Biochemist: The target is a thioredoxin from Salinibacterium hongtaonis: MPSVPLTASSFADVIEQNDIVALDFWNNSCAPCRVFAPIFEAASDREPNVFFGTINTEAEQELAGAFGIRSVPTVAIYREGIMVYSRPGVPSRTELRRLIATIRDLDMQSIREKLAAR

The starting binder is a nanobody: EVQLVESGGGLVQPGGSLRLSCAASGFYFIVTEESWVRQAPGKGLEWVSYIIVLLGIINYADSVKGRFTISRDNSKNTLYLQMNSLRAEDTASYYCARKGLGRRSPKVWGQGTLVTVSS

The two are predicted to dock like this:
């Protein structure tokens, strides 16, 4: 499934309606973002049951600010509405595949318990 | 896989300070619990502190609260323990450990760094 551009108005619904959401924060002045874009898009065609969204930090400055995005590209991943990964950089195809596999294997009950106990 | 190497231990007088480092290598980063555990001579393991950066969770053992601070530098993939107001009872080998939050994620340990608090 192709990746989907997200806006401030669509973001919350996407997070609520999808088990796993992978996000690519990018902008037009970012050369490494152009290297990452095909890697991210290939993952969107390969990975079942993961929503792939892109966020243009120049067009969605308020949304990017809420995430504290300081450099692009940044990959962030939500699972069950919880942000479980956020890192700047350009992961390889293999690294991104392994990351998504790790996200699928997370013990979300344990994570929710730790969050409730803090 | 992950390899952890501690450093920064040594001899210090009571009331002194040390900063321990734990450098991680050989992996790409995922959601993890990162911790410090210590073992005093002839004693069992004592949990000291842990951090889960992405979840905003930090915790300390009562014996070190207010004196020790755990932190992480994500750009260097390094975990720190700032130890202030050191006491003789803080003498121990200090180990860092890292555990992914996956159902089958094994815990990885460093080799330890010795802290001696002695006049």
């Amino acid at each position: 499934m192709p990746s989907v551009p997200l806006t401030a108005s669509s973001f919350a619904d996407v997070i609520e309606q999808n088990d796993i959401v992978a996000l690519d924060f990018w902008n037009n002045s970012c050369a490494p973002c152009r290297v990452f874009a095909p890697i991210f898009e290939a993952a969107s065609d390969r990975e079942p049951n993961v929503f792939f969204g892109t966020i243009n930090t120049e067009a969605e400055q308020e949304l990017a600010g809420a995430f504290g995005i300081r450099s692009v590209p940044t990959v962030a991943i939500y699972r069950e509405g919880i942000m479980v990964y956020s890192r700047p950089g350009v992961p390889s195809r293999t690294e991104l595949r392994r990351l998504i596999a790790t996200i699928r294997d997370l013990d979300m009950q344990s994570i929710r318990e730790k969050l409730a106990a803090r | 896989e992950v390899q952890l190497v501690e450093s920064g231990g040594g001899l210090v007088q009571p009331g002194g300070s040390l900063r321990l480092s734990c450098a991680a290598s050989g992996f790409y980063f995922i959601v993890t619990e990162e911790s410090w555990v210590r073992q005093a001579p002839g004693k069992g393991l004592e949990w000291v502190s842990y951090i889960i950066v992405l979840l905003g969770i930090i915790n300390y053992a009562d014996s070190v609260k207010g004196r020790f601070t755990i932190s992480r530098d994500n750009s260097k993939n390094t975990l720190y323990l700032q130890m202030n107001s050191l006491r003789a009872e803080d003498t121990a080998s200090y180990y860092c450990a890292r555990k992914g939050l996956g159902r089958r994620s094994p815990k990885v340990w460093g080799q330890g760094t010795l802290v001696t608090v002695s006049s």

Where is the site?

Structural biologist: It spans the target's strand from Ile82 to Arg87 and the helices and loops between Thr102 and Arg118. Numbering is sequential along each chain and follows no antibody scheme. Every structure and outcome here is computed, with no measurement behind it.

Biochemist: What does Y28P/L101N do to the nanobody?

Structural biologist: It changes Tyr28 in CDR1 and Leu101 in CDR3. The starting design has no reliable pose, so neither has known partners. Predicted affinity decreases. The candidate has no reliable pose either, leaving no contacts to explain why.

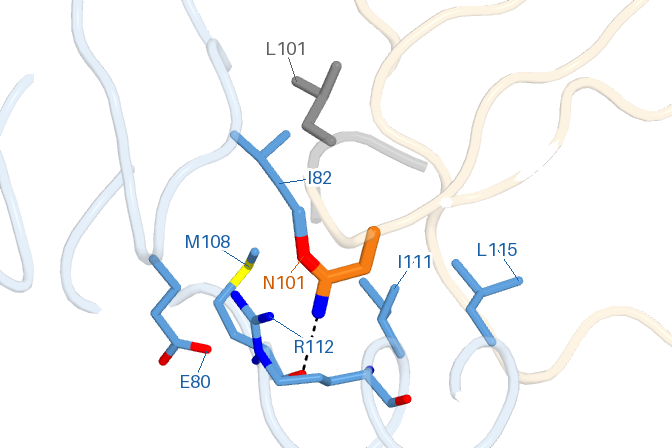
L101N near target Ile111 and Leu115, with the old binder overlaid on the new pose, the old side chain gray, the new one orange and target residues blue. Here and below, any dashes link polar atoms that lie close in one sampled model; only those that persist from model to model count as bonds in the text.

Biochemist: And G102T?

Structural biologist: Gly102, in CDR3, likewise has no defined contacts. The mutation is predicted to be beneficial. A pose emerges, with the new threonine against target Leu106. It may help by supplying a small packing surface and restricting a flexible loop. G102T is carried forward.

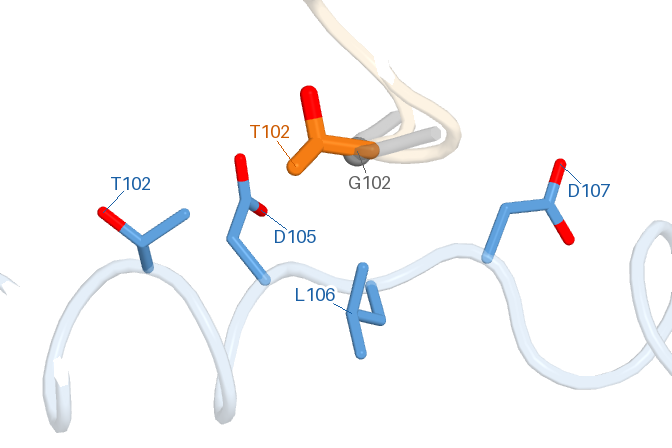
G102T with target Thr102, Asp105, Leu106 and Asp107.

Biochemist: What about L55A/L101I on that background?

Structural biologist: Leu55, in CDR2, rests on target Ile111 and Leu115, and its backbone hydrogen-bonds to Arg118. Leu101 touches target Ile111 and Lys114 and makes a backbone hydrogen bond with Asp107. The candidate comes out behind in the prediction. Ala55 only grazes target Leu115, while Ile101 keeps the backbone bond but packs on Leu106. The pose shifts, with binder Phe27 gaining contacts as Phe29 and Ile30 lose some. Reduced nonpolar cover on the target helix may be the cost.

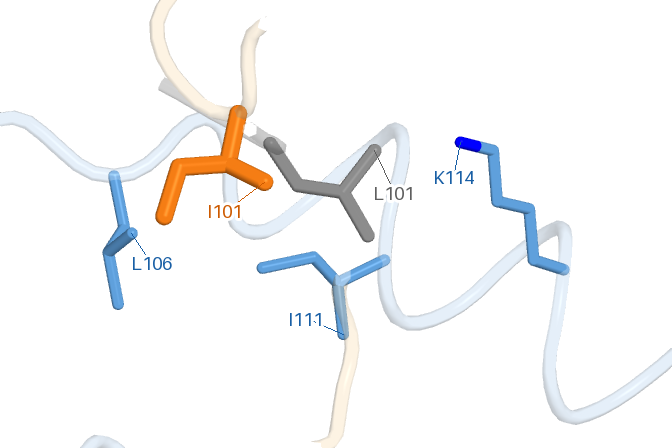
L101I with target Leu106, Ile111 and Lys114.

Biochemist: How does L54N/L55P fare?

Structural biologist: Leu54 lies on the target's strand at Val84 and Tyr85, and Leu55 on its helix. This is a large predicted loss, and no credible pose remains. Asparagine brings polarity and proline constrains the backbone, so either could disturb CDR2.

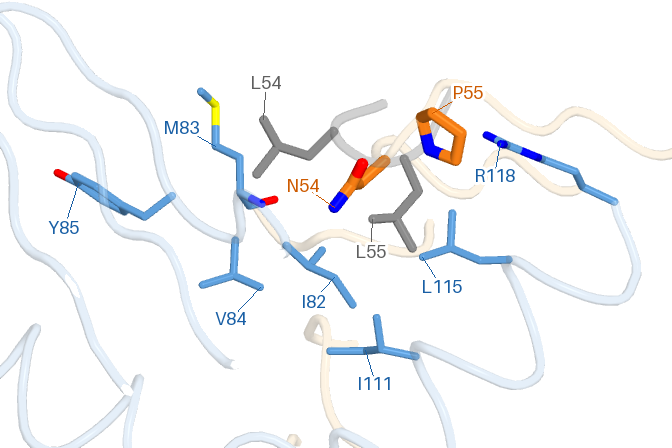
L54N/L55P overlaid on the earlier pose, near target Val84, Tyr85, Ile111 and Leu115.

Biochemist: And L55V alone?

Structural biologist: It shortens the side chain touching target Ile111 and Leu115. Predicted affinity decreases sharply, and the pose becomes uncertain. Leucine's reach and shape probably matter, though size cannot explain everything, since the candidate with alanine here retains a shifted pose.

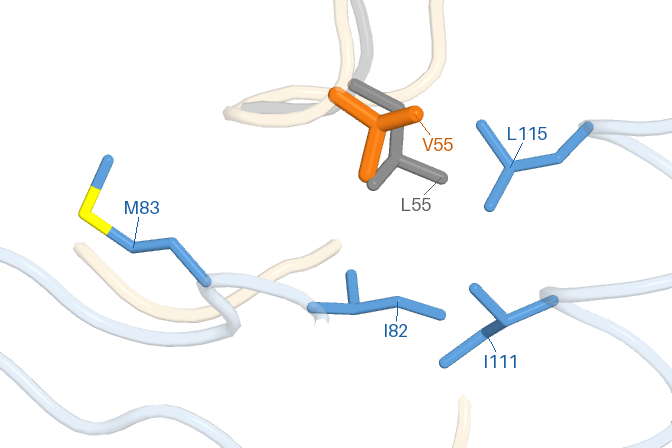
L55V with target Ile82, Met83, Ile111 and Leu115.

Biochemist: What happens with R103L?

Structural biologist: Arg103, in CDR3, forms a salt bridge and a backbone hydrogen bond with target Asp105, hydrogen-bonds to the Leu106 backbone and lies against Asp107. The mutation is predicted to weaken binding greatly, leaving no dependable pose. Leucine has neither charge nor side-chain hydrogen-bond donors, which likely makes it a poor partner for this acidic patch.

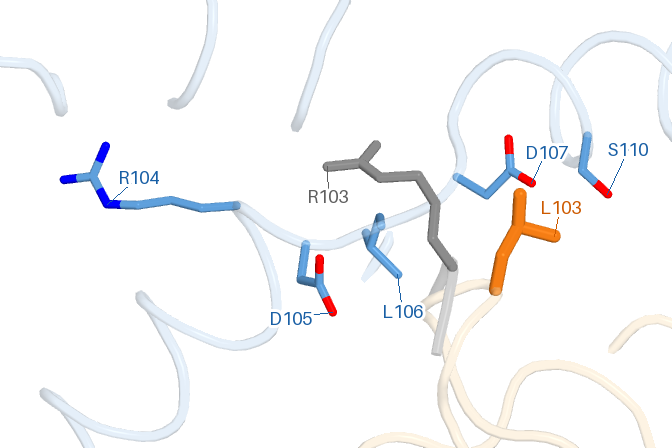
R103L overlaid on the earlier pose, near target Asp105, Leu106 and Asp107.

Biochemist: And I57D/R103K?

Structural biologist: Ile57, in CDR2, contacts target Lys114, Leu115 and Arg118, while Arg103 holds the acidic patch. The pair is predicted to be deleterious, and the pose is unresolved. Lysine keeps the charge but may not reproduce arginine's hydrogen bonds, and aspartate gives up nonpolar packing. Their effects cannot be separated.

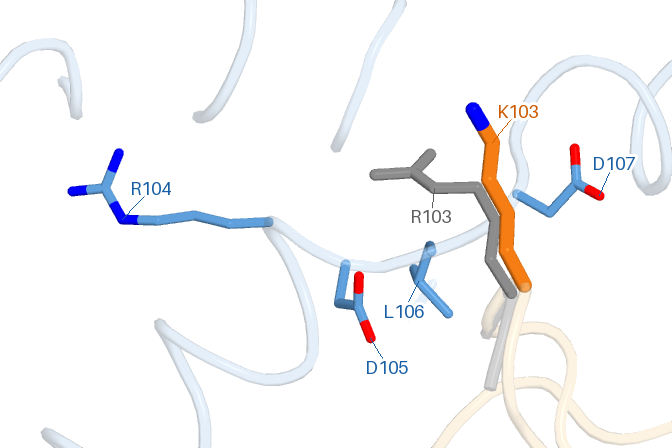
R103K with target Arg104, Asp105, Leu106 and Asp107.

Biochemist: What does I52T/L54K give?

Structural biologist: Ile52, also in CDR2, leans on target Lys114, and Leu54 on Val84 and Tyr85. The candidate falls far behind in the prediction and has no settled pose. Both mutations make nonpolar contacts more polar, but neither can be singled out.

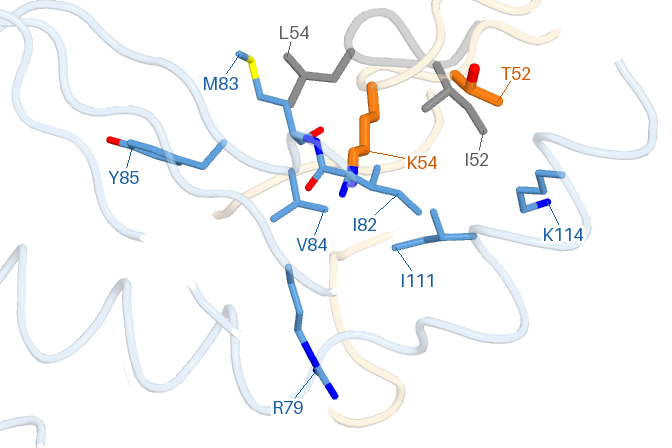
I52T/L54K overlaid on the earlier pose, near target Val84, Tyr85 and Lys114.

Biochemist: How about F29H/I52W?

Structural biologist: Phe29, in CDR1, sits against target Tyr85 and Arg87, and Ile52 against Lys114. Predicted affinity decreases steeply, with no reliable pose. Histidine may offer too little hydrophobic surface, or tryptophan may be too bulky.

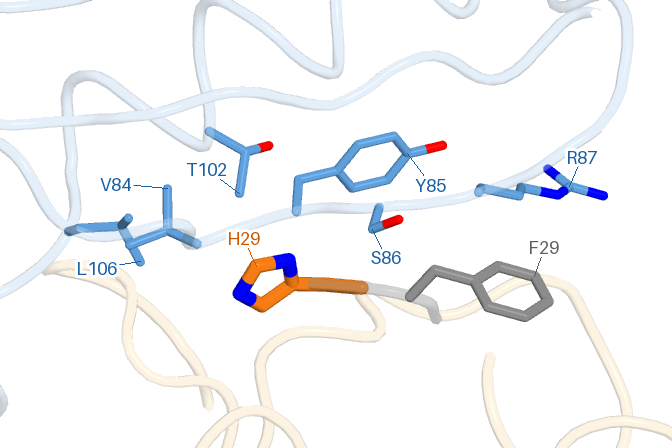
F29H overlaid on the earlier pose, near target Tyr85, Ser86 and Arg87.

Biochemist: And I30G/E34D?

Structural biologist: Both are in CDR1. Ile30 nestles against target Thr102, Ile103 and Leu106, whereas Glu34 has no consistent partner. The result is a predicted loss, without a trustworthy pose. Removing the isoleucine side chain is the likelier cause, though Asp34 could affect the nanobody itself.

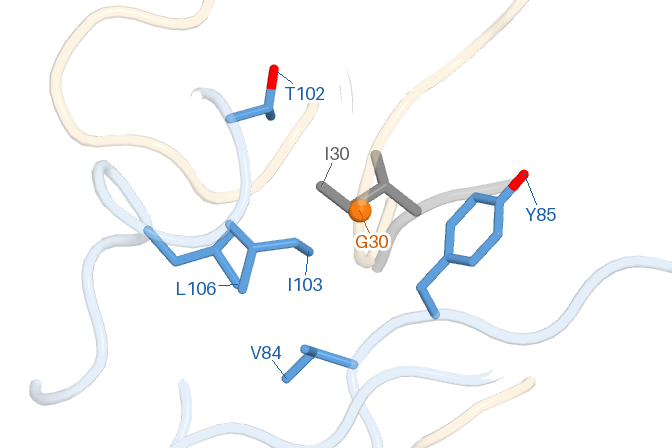
I30G with target Thr102, Ile103 and Leu106.

Biochemist: What about I30V/V31L?

Structural biologist: Ile30 occupies that same patch. Val31 touches target Val84 and Leu106 and makes a backbone hydrogen bond with Val84. The mutations are predicted to weaken binding. Val30 has no lasting contact, and Leu31 keeps the packing but loses the hydrogen bond. Binder Phe29, Leu54 and Leu101 also lose contacts, suggesting that a close fit in CDR1 supports the wider interface.

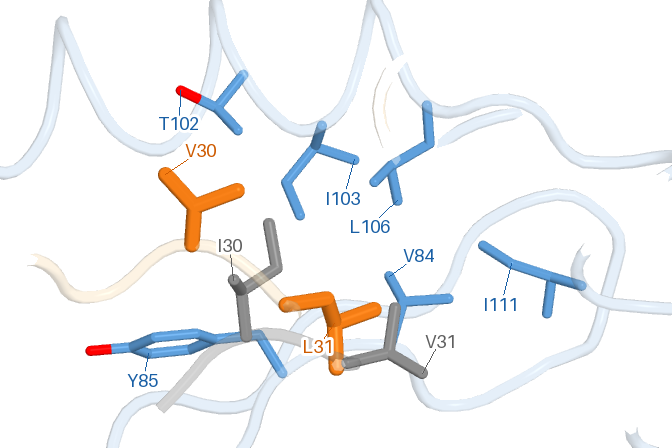
I30V/V31L with target Val84, Thr102, Ile103 and Leu106.

Biochemist: What does L54K/L101D do?

Structural biologist: It puts charges where the leucines touch target Val84 and Tyr85, and Ile111 and Lys114, respectively. The pair is predicted to be about neutral, so the G102T design stays the best so far. Lys54 merely brushes target Met83 and Leu115, and Asp101 keeps only the backbone bond to Asp107. The pose shifts, and binder Phe27 picks up target Tyr85, Arg98 and Leu99, perhaps offsetting contacts lost here and at binder Phe29 and Ile30. Lysine at 54 is thus tolerated in at least one setting.

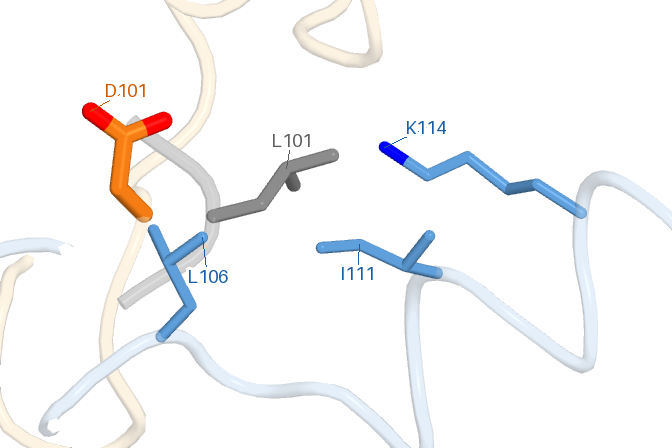
L101D with target Leu106, Ile111 and Lys114.

Biochemist: And I57V/T102V?

Structural biologist: Ile57 touches target Lys114, Leu115 and Arg118, and the binder's Thr102 touches target Leu106. This candidate comes out ahead in the prediction. Val57 retains target Leu115 and Arg118, Val102 lies against Asp105, and binder Val31 gains target Ile111. The loops may sit more snugly, though neither mutation can take sole credit. Both are carried forward.

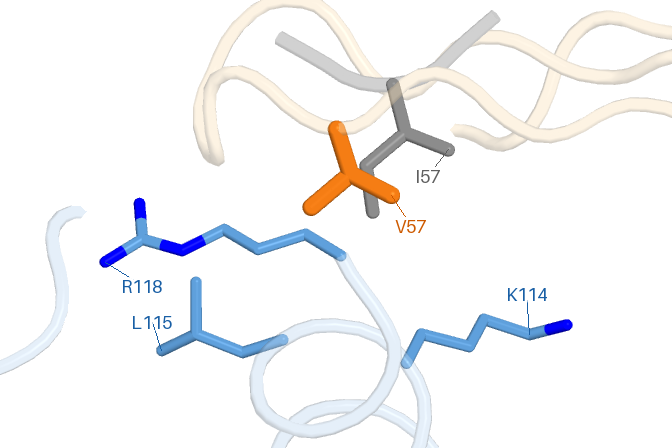
I57V with target Lys114, Leu115 and Arg118.

Biochemist: How does L54I/V102T compare?

Structural biologist: In the best design so far, Leu54 covers target Met83, Val84 and Tyr85, and Val102 touches Asp105. Predicted affinity decreases greatly. Thr102 still meets target Asp105, but Ile54 trades Met83 for Ser86. Binder Ile30 and Val31 gain contacts, while Phe29 loses target Tyr85 and Arg87 and a backbone hydrogen bond with Ser86. Isoleucine's branching near the backbone may dislodge CDR1 from the strand, though it is not tested alone.

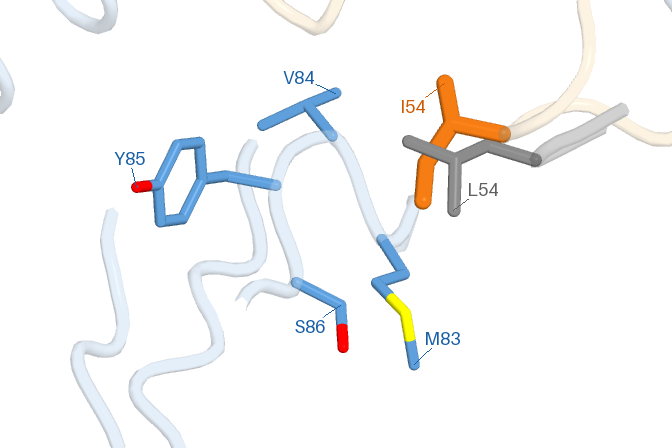
L54I with target Met83, Val84, Tyr85 and Ser86.

Biochemist: What about F29D/E33P?

Structural biologist: Phe29 makes those strand contacts, and Glu33, also in CDR1, forms a salt bridge with target Lys114. The pair is predicted to be strongly deleterious, and no convincing pose survives. Losing the ring, losing the salt bridge or constraining the backbone could each contribute.

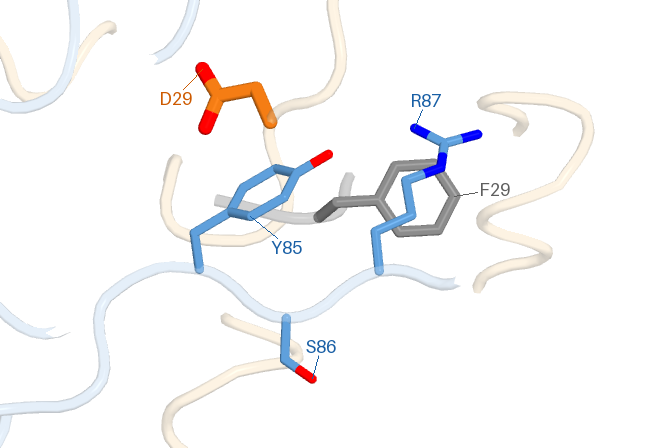
F29D with target Tyr85, Ser86 and Arg87.

Biochemist: And G100P/V102T?

Structural biologist: Gly100, in CDR3, has no stable target contact, and Val102 rests on target Asp105. The combination is predicted to strengthen binding. Pro100 has no stable partner either, and the binder's Thr102 only skims target Thr102, Asp105, Leu106 and Asp107. The contacts do not explain the gain, though proline may stiffen CDR3 in a useful shape. Both mutations are kept.

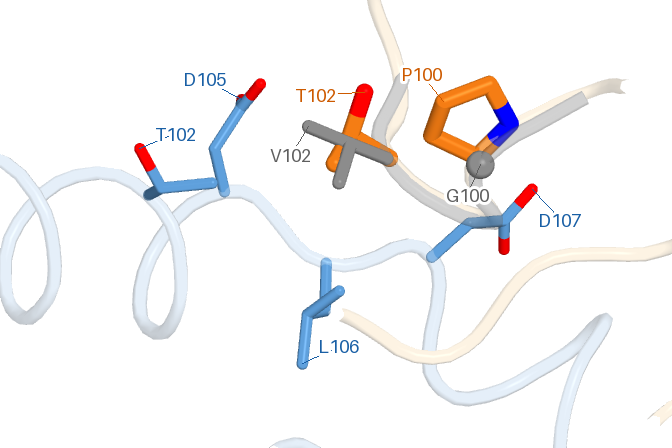
G100P/V102T with target Thr102, Asp105, Leu106 and Asp107.

Biochemist: What does F29Y/T102L do?

Structural biologist: Phe29 holds the target strand from Tyr85 to Arg87, and the binder's Thr102 makes only those light contacts. It is a predicted loss. Tyr29 preserves the strand contacts, and Leu102 packs against target Thr102, Asp105 and Leu106. However, binder Ile30 loses target Thr102, and Leu55 exchanges target Ile111 for Ile82. The added bulk may displace neighboring residues.

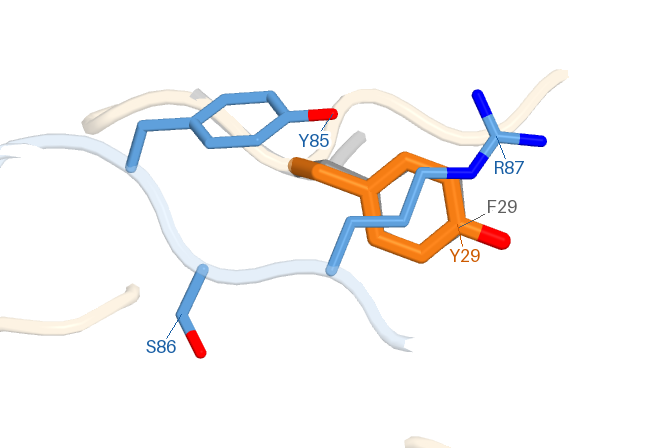
F29Y with target Tyr85, Ser86 and Arg87.

Biochemist: Which design is best overall?

Structural biologist: The one with I57V, G100P and G102T relative to the start: EVQLVESGGGLVQPGGSLRLSCAASGFYFIVTEESWVRQAPGKGLEWVSYIIVLLGVINYADSVKGRFTISRDNSKNTLYLQMNSLRAEDTASYYCARKPLTRRSPKVWGQGTLVTVSS

It comes out far ahead of the starting design in the prediction, with a moderately confident interface.

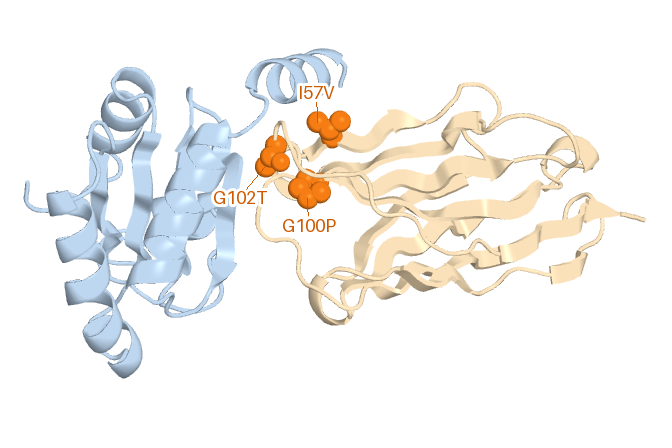
The whole final complex, with the target pale blue, the binder pale orange and side chains that differ from the start as orange spheres.

Biochemist: So what does this target want from a binder?

Structural biologist: The predictions favor closely fitted nonpolar side chains, supported by backbone hydrogen bonds and salt bridges. In CDR1, Phe29 and Val31 pack on the target strand and hydrogen-bond to Ser86 and Val84, while Ile30 covers target Thr102, Ile103 and Leu106. In CDR2, Leu54 lies on the strand, and Ile52, Leu55 and Val57 meet the helix from Ile111 to Arg118. In CDR3, Leu101 touches target Ile111 and bonds to the Asp107 backbone. For charges, the modelled interface pairs binder Arg103 and Arg104 with target Asp105, and binder Glu33 with target Lys114. A modest side chain at binder position 102, threonine or valine, appears to suit, as does proline at 100 alongside threonine.

The predictions argue most directly against shortening Leu55 to valine or replacing Arg103 with leucine. Paired mutations also caution against trimming Ile30, replacing Phe29 or Ile52, and putting isoleucine at 54. Even conservative swaps can bring a predicted loss, so shape appears to matter alongside hydrophobicity.